Researcher: The target is thymidylate kinase from Sulfurihydrogenibium sp.: MFVVLEGIDGSGKTTLISILNKRISNSIILKENTDFVSEMERNPENAVEIFERFCKERIEFSDKVREYLRLGKTVILDRYFPSSLCYQIGACEERGFDCNGLADVYQKYYPKWLKPDLIFILSTDLQTCIERIKERGELVEENILRKVKECYDSLSDLVDNVYYIEDEKDVFSIIKSIKKV

The starting nanobody, numbered sequentially, is: QVQLQESGGGLVQTGGSLRLSCKASGRLFNEFPMAWSRQAPGKQREFVASIRRKDGITYYSGSVKGRFTVSRDNAKETVYLQMNDLKPEDSAVYYCAAAFLATASGSLYALAYWGRGTQVTVSS

Modelled complex:
């Protein structure tokens, strides 16, 4: 089973992933490589290039996930294409750059990626997320995060198998309903 | 590459009505929310209305809410904009879009395929 966990910064995703890994037998937590993002983000005009870099690397990452699935593991992925899409959209929309290239890149690469069985999006309200980030002493770009939240909230209209959740109880309820045992 | 065709624009008097149509390809229509934006001369493009792909929920800008209605006909692969009680400030080129996301604010149109537009002119 290929499961993806999504949510804005401060939503509680790290805690949820830990709970799921303990309670789902034979599971593995994976995360895509993000080392290139910090350098490229210095120039906000790089949003399309950052997104395309994710898209290309995701092809090979999909093969890694397929291998774990073939071995009988449940893959719990900490962020996938919704994250790269929503955060690049949020940056472009806030900064006023033309990001029409993102649509073409998405359309070119989406068919080449392994599709998740389930995408869970933490529905934690924006203000709670902002407060948690500030309490950690981190800088938060509230307007960008607002646009990222709007992207996540609308994602179920673009992508299949998206579920909005508050905690692990919602996750297990949805998994049970899909298995139809 | 352009798979959106708008029609139904024209000249209309203040208080009049027009219905815009946008024929979309099956792939664009089936994969995206559909939206309308407009651009008047010397102004930035602005959100008008959108309709979600799966549940048909609609969003409107404040300037058109209550006067305009967006709808979709999946069998004809067409989205419509019914414009009532037209005002001179509604004069613009109206663009149909296959947008990745339809939001209440319309702020996420950076990811869209656009049509060529149709001119609407409202005379005083």
């Amino acid at each position: 089973m290929f499961v993806v966990l999504e949510g804005i910064d401060g939503s509680g995703k790290t805690t949820l992933i830990s709970i799921l890994n303990k309670r789902i037998s034979n599971s593995i937590i994976l995360k895509e490589n993000t080392d290139f993002v910090s350098e490229m983000e210095r120039n906000p005009e790089n949003a399309v290039e950052i997104f395309e870099r994710f898209c290309k690397e995701r092809i090979e990452f999909s093969d890694k996930v397929r291998e774990y699935l073939r071995l009988g593991k449940t893959v719990i992925l900490d962020r996938y294409f919704p994250s790269s899409l929503c955060y690049q959209i949020g940056a472009c929309e806030e900064r006023g750059f033309d990001c029409n290239g993102l649509a073409d890149v998405y359309q070119k690469y989406y068919p080449k990626w392994l599709k998740p069985d389930l995408i869970f999006i933490l529905s934690t309200d924006l203000q709670t997320c902002i407060e948690r980030i500030k309490e950690r002493g981190e800088l938060v770009e509230e307007n960008i995060l607002r646009k990222v939240k709007e992207c996540y909230d609308s994602l179920s209209d673009l992508v299949d198998n998206v579920y909005y959740i508050e905690d692990e109880k919602d996750v297990f309820s949805i998994i049970k309903s899909i298995k139809k045992v | 590459q352009v798979q959106l065709q708008e029609s139904g624009g024209g000249l209309v008097q203040t208080g009049g009505s027009l219905r815009l149509s946008c024929k979309a390809s099956g792939r664009l229509f089936n994969e995206f929310p559909m939206a309308w934006s407009r651009q008047a001369p010397g102004k930035q493009r602005e959100f008008v209305a959108s309709i979600r792909r799966k549940d048909g929920i609609t969003y409107y800008s404040g300037s058109v809410k209550g006067r305009f209605t967006v709808s979709r006909d999946n069998a004809k692969e067409t989205v419509y904009l019914q414009m009532n009680d037209l005002k001179p400030e509604d004069s613009a080129v109206y663009y149909c879009a296959a947008a990745f996301l339809a939001t209440a604010s319309g702020s996420l149109y950076a990811l869209a395929y656009w049509g060529r537009g149709t001119q609407v002119t409202v005379s005083s």

Where does it sit?

Modeller: On a mostly helical surface. Its CDR3 covers a hydrophobic patch including target Leu85, Ile89 and Leu158, bordered by Glu93 and Glu150, while CDR2 meets target Asp157 and Asp160. Every structure and binding outcome here is computed rather than measured.

Researcher: Binder Arg27 in CDR1 has no steady contact; Arg53 in CDR2 hydrogen-bonds to target Asp157 and forms a salt bridge with Asp160. What is your verdict on Arg27Ser+Arg53His?

Modeller: Unfavourable; predicted binding goes down. The mutant has no reliable placement. Shorter, mostly neutral histidine may serve this acidic edge poorly, though Ser27 could contribute.

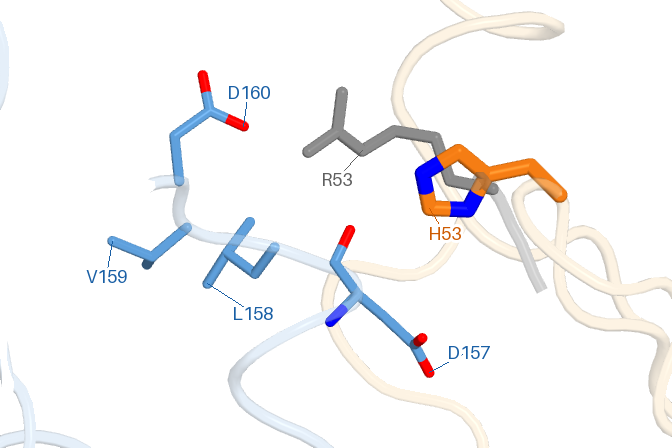
Arg53His near target Asp157 and Asp160, with the old side chain gray, the new one orange and target residues blue. In every panel, a dashed line is a polar contact in that particular model; the text counts only contacts that most of the models share.

Researcher: In CDR3, Thr103 packs against target Glu150 and Ser107 hydrogen-bonds to it. How would you categorise Thr103Asn+Ser107Leu?

Modeller: Affinity-reducing, by prediction. Its position is uncertain, so the contacts offer no explanation, and neither mutation can be singled out.

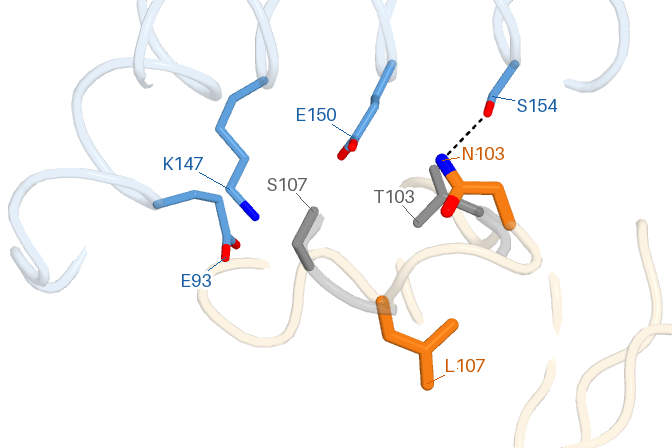
Thr103Asn+Ser107Leu near target Glu93 and Glu150.

Researcher: Binder Ala104 has no lasting contact, and Tyr109 hydrogen-bonds through its backbone to target Glu93. Which binds more tightly, Ala104Pro+Tyr109Gly or the starting design?

Modeller: The mutant, as modelled, and it becomes the parent. Gly109 keeps the backbone bond, which needs no ring, and Pro104 adds no steady contact. Proline may stiffen CDR3, but the contacts leave the gain unexplained.

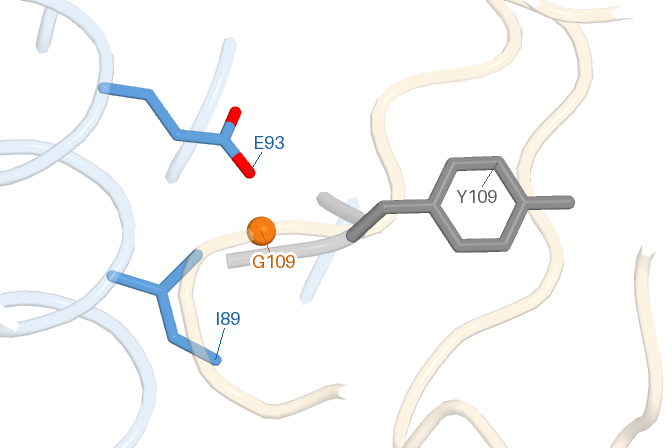
Tyr109Gly beside target Ile89 and Glu93.

Researcher: Binder Phe100 rests against target Ala103, Tyr106, Gln107 and Leu158, and Leu111 against target Leu85, Ile89, Leu102 and Ala103. Does Phe100Leu+Leu111Lys strengthen binding?

Modeller: Yes, it is predicted to, and both mutations carry forward. Leu100 trades target Gln107 for Leu85, while Lys111 only grazes target Asn100 and Ala103. Leucine may fit the hydrophobic patch better, although the packing lost at binder position 111 makes the gain hard to explain.

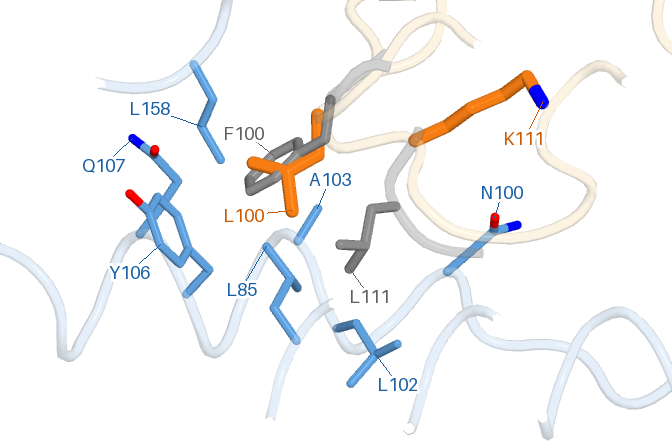
Phe100Leu+Leu111Lys with target Leu85, Ala103, Tyr106 and Leu158.

Researcher: Binder Pro33 brushes target Asp157, Thr103 lies against target Glu150, and Ser107 now hydrogen-bonds to target Glu93. Is binding impaired by Pro33Ala+Thr103Arg+Ser107Tyr?

Modeller: Not at all; predicted binding is enhanced, making this the parent. Arg103 forms a salt bridge with target Glu93 and packs against Glu150 and Cys151. Ala33 still only brushes the target, and Tyr107 has no steady partner. Binder Arg52 gains hydrogen bonds, while Arg53 loses one. A long cation between two glutamates plausibly helps, but three residues change together.

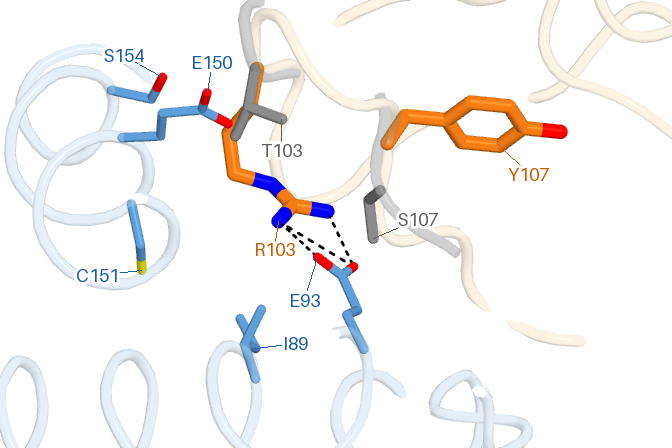
Thr103Arg+Ser107Tyr with target Glu93, Glu150 and Cys151.

Researcher: Phe32 in CDR1 leans on target Gln107, and Leu101 in CDR3 on target Ser154 and Leu158. Would Phe32Asn+Leu101Met disrupt binding?

Modeller: Yes, severely, in the prediction. No dependable complex emerges. Asparagine gives up a broad ring and methionine replaces a branched side chain with a flexible one; either might loosen the packing.

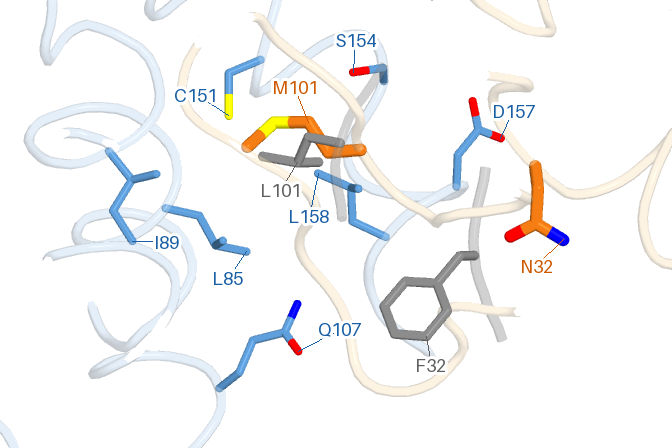
Phe32Asn+Leu101Met with target Gln107, Ser154 and Leu158.

Researcher: Binder Ala33 skims target Asp157. Arg52 packs against that aspartate and hydrogen-bonds to target Ser156 and the Asp153 backbone. Binder Ala110 lightly touches target Ala103, Asp104 and Gln107. Your verdict on Ala33His+Arg52Asn+Ala110Gln?

Modeller: Strongly unfavourable; computed binding falls steeply, and the placement is unresolved. Asparagine lacks arginine's reach and charge, and the two enlarged alanine positions may crowd the interface.

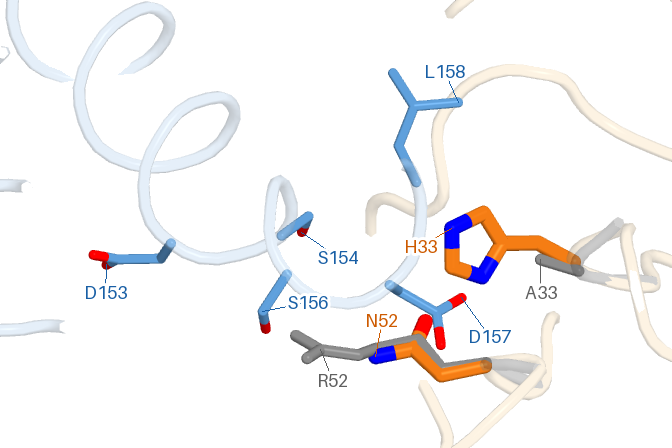
Ala33His+Arg52Asn, laid onto the parent's pose, near target Asp153, Ser156 and Asp157.

Researcher: Binder Leu100 contacts target Ala103, Tyr106 and Leu158; Gly109 just reaches target Asn100 and Ala103. Which category fits Leu100Ile+Gly109Ala?

Modeller: Affinity-enhancing, the predictions say, so this is the new parent. Ile100 keeps target Ala103 and Leu158, Ala109 makes a backbone hydrogen bond to target Asn100, and binder Ala110 settles against target Ala103 and Asp104. Both replacements restrict backbone freedom, which may steady the loop.

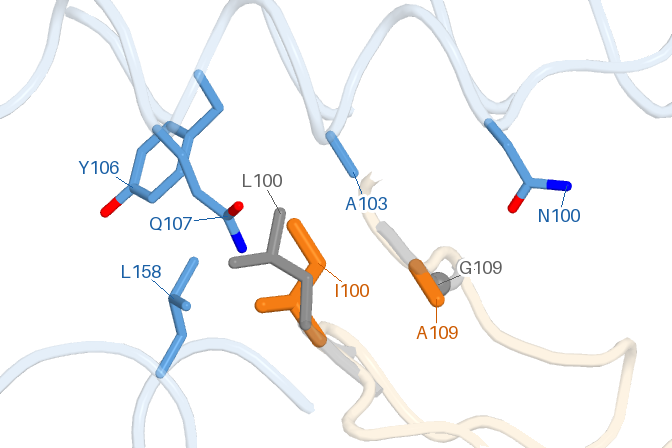
Leu100Ile+Gly109Ala with target Asn100, Ala103 and Leu158.

Researcher: Binder Ile100 sits on target Ala103 and Leu158, while Arg103 pairs with target Glu93 and lies along Glu150 and Cys151. Which binds more tightly, Ile100Leu+Arg103Thr or the parent?

Modeller: The parent, by a wide predicted margin. The nanobody shifts: Leu100 touches target Leu85, Ala103, Tyr106 and Gln107, but Thr103 keeps only target Glu150. Binder Lys54 loses a hydrogen bond and Leu108 some packing. The missing salt bridge may matter, though both mutations could contribute.

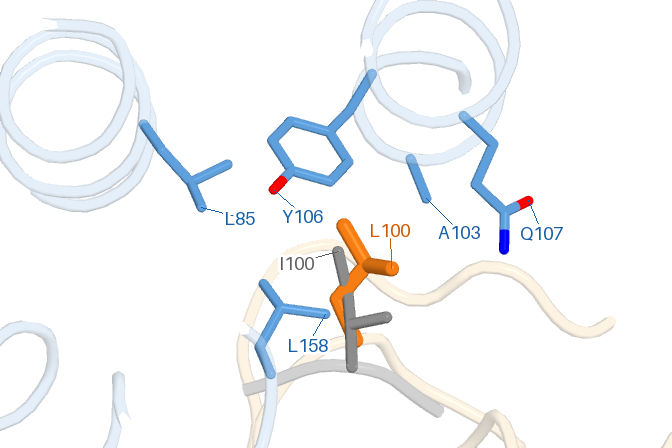
Ile100Leu with target Leu85, Ala103, Tyr106, Gln107 and Leu158.

Researcher: Lys54 in CDR2 hydrogen-bonds to target Ser156 and Asp157 and forms a salt bridge with Asp160. Leu108 in CDR3 nestles against target Ile89, Cys99 and Leu102. Does Lys54Tyr+Leu108Thr strengthen binding?

Modeller: No, modelled binding gets much weaker, with no trustworthy orientation. Tyrosine cannot supply the charge, and threonine is probably too small and polar for that hydrophobic patch.

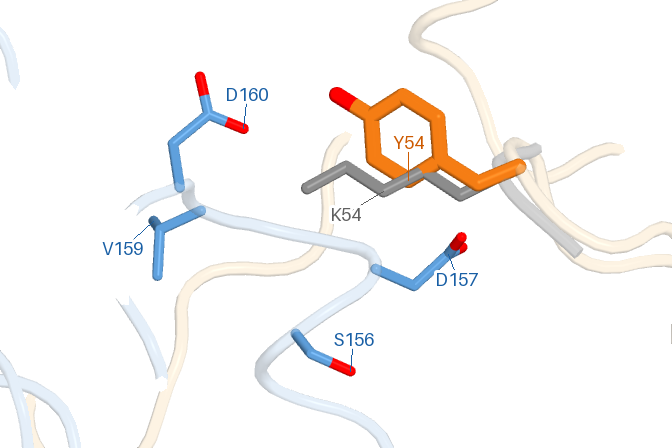
Lys54Tyr, overlaid on the parent's pose, near target Ser156, Asp157 and Asp160.

Researcher: Binder Arg53 now makes backbone-mediated hydrogen bonds with target Asp157, and Ala110 fits against target Ala103 and Asp104. Is binding impaired by Arg53His+Ala110Val?

Modeller: Yes, heavily, according to the prediction; the binder finds no settled position. Valine may be too bulky against the helix. However, His53 also appears in the first mutant, so either could be responsible.

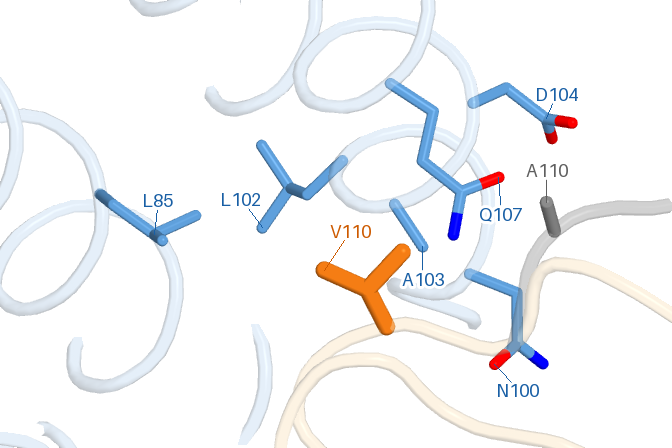
Ala110Val, superimposed on the parent's pose, near target Ala103 and Asp104.

Researcher: Binder Arg103 bridges to target Glu93 and touches Glu150 and Cys151; Pro104 now also meets target Glu150. Would Arg103Thr+Pro104Ala disrupt binding?

Modeller: Yes, the expected disruption is large. Both new residues touch target Glu150, but the bridge is gone. Binder Lys54 loses a hydrogen bond and Leu108 changes partners. Lys111 gains a salt bridge to target Asp104, apparently too little to offset losing arginine's charge, proline's rigidity, or both.

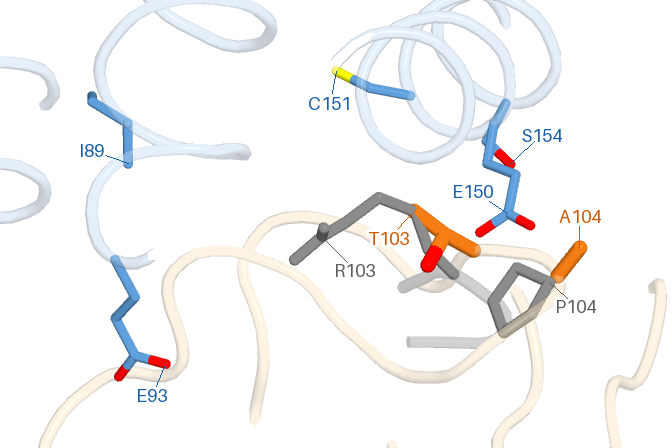
Arg103Thr+Pro104Ala with target Glu93, Glu150 and Cys151.

Researcher: Binder Lys54 engages target Ser156, Asp157 and Asp160, Pro104 touches target Glu150, and Tyr113 rests on target Gln107. What verdict would you give Lys54Tyr+Pro104Leu+Tyr113Ile?

Modeller: Very unfavourable; predicted binding drops sharply and the arrangement is uncertain. Both Tyr54 mutants fare poorly, consistent with that charge mattering, but this one also sacrifices a proline and an aromatic contact.

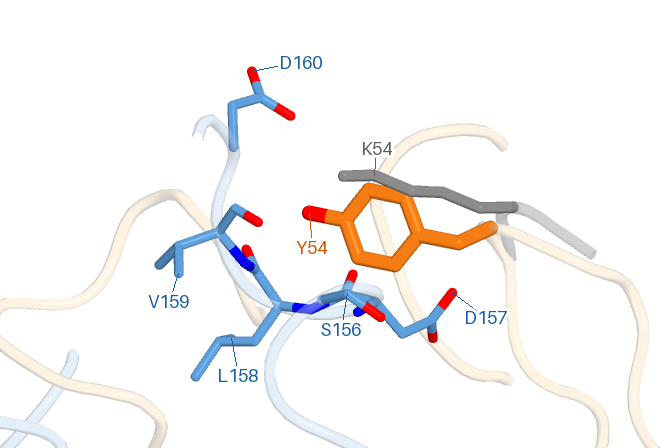
Lys54Tyr, placed on the parent's pose, beside target Ser156, Asp157 and Asp160.

Researcher: Binder Leu101 is surrounded by target Leu85, Cys151, Ser154, Leu155 and Leu158. Lys111 hydrogen-bonds through its backbone to target Asp104. How would you categorise Leu101Glu+Lys111Arg?

Modeller: Strongly affinity-reducing, as computed, with no credible docking. Burying glutamate in a largely hydrophobic pocket is a likelier cause than the conservative arginine swap, though they are not separated.

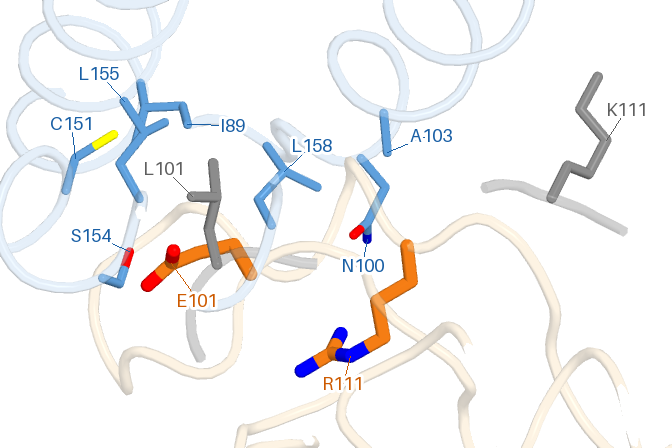
Leu101Glu+Lys111Arg, laid over the parent's pose, with target Ala103, Cys151, Leu155 and Leu158.

Researcher: Binder Arg52 lies against target Asp157, and Arg103 contacts target Glu93, Glu150 and Cys151. Does Arg52Lys+Arg103Phe or the parent bind more tightly?

Modeller: The parent is predicted to, by far. Lys52 retains its contact, and Phe103 packs against target Glu150, Cys151 and Ser154 without a salt bridge. The binder moves, gaining some contacts, but its Pro104 and Ser105 let go of target Glu150. Bulk apparently cannot replace charge here, although Lys52 may share responsibility.

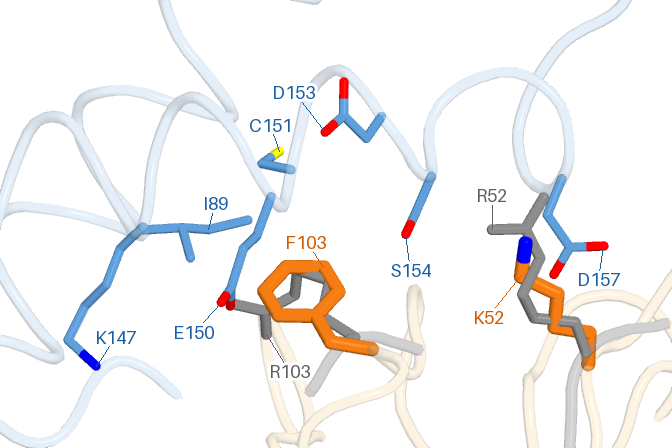
Arg52Lys+Arg103Phe with target Glu150, Cys151, Ser154 and Asp157.

Researcher: Which design is best overall?

Modeller: The parent established by Leu100Ile+Gly109Ala. It has a confidently modelled interface and is predicted to bind far better than the start. It carries Pro33Ala+Phe100Ile+Thr103Arg+Ala104Pro+Ser107Tyr+Tyr109Ala+Leu111Lys: QVQLQESGGGLVQTGGSLRLSCKASGRLFNEFAMAWSRQAPGKQREFVASIRRKDGITYYSGSVKGRFTVSRDNAKETVYLQMNDLKPEDSAVYYCAAAILARPSGYLAAKAYWGRGTQVTVSS

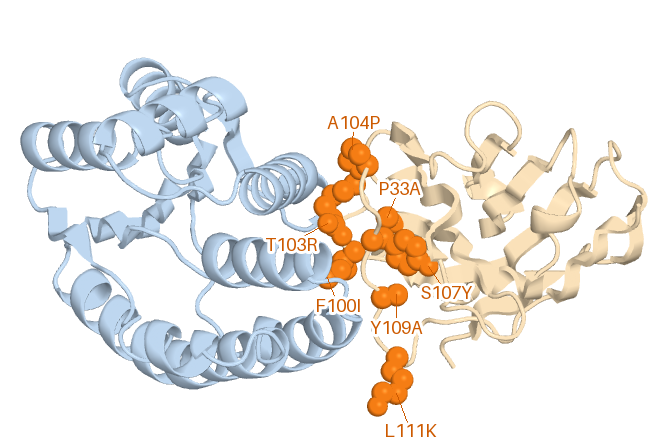
The final complex, with the target pale blue, the binder pale orange and side chains differing from the start as orange spheres.

Researcher: What does this target want from a binder?

Modeller: The predictions favour a branched hydrophobic core with positive charges around it. In CDR3, Ile100, Leu101 and Leu108 cover the patch including target Leu85, Ile89, Leu102 and Leu158. Binder Arg103 reaches target Glu93, while Pro104 and hydrogen-bonding Ser105 meet target Glu150. Small alanines suit binder positions 109 and 110, close against the helix.

In CDR2, the favoured set is Arg52, Arg53 and Lys54 around target Asp157 and Asp160. The binder's aromatic Phe32 and Tyr113 rest on target Gln107.

The predictions discourage removing those positive charges, putting polar or acidic residues at binder positions 101 and 108, or enlarging Ala110. Every mutant combines mutations, so each single-position preference remains an inference.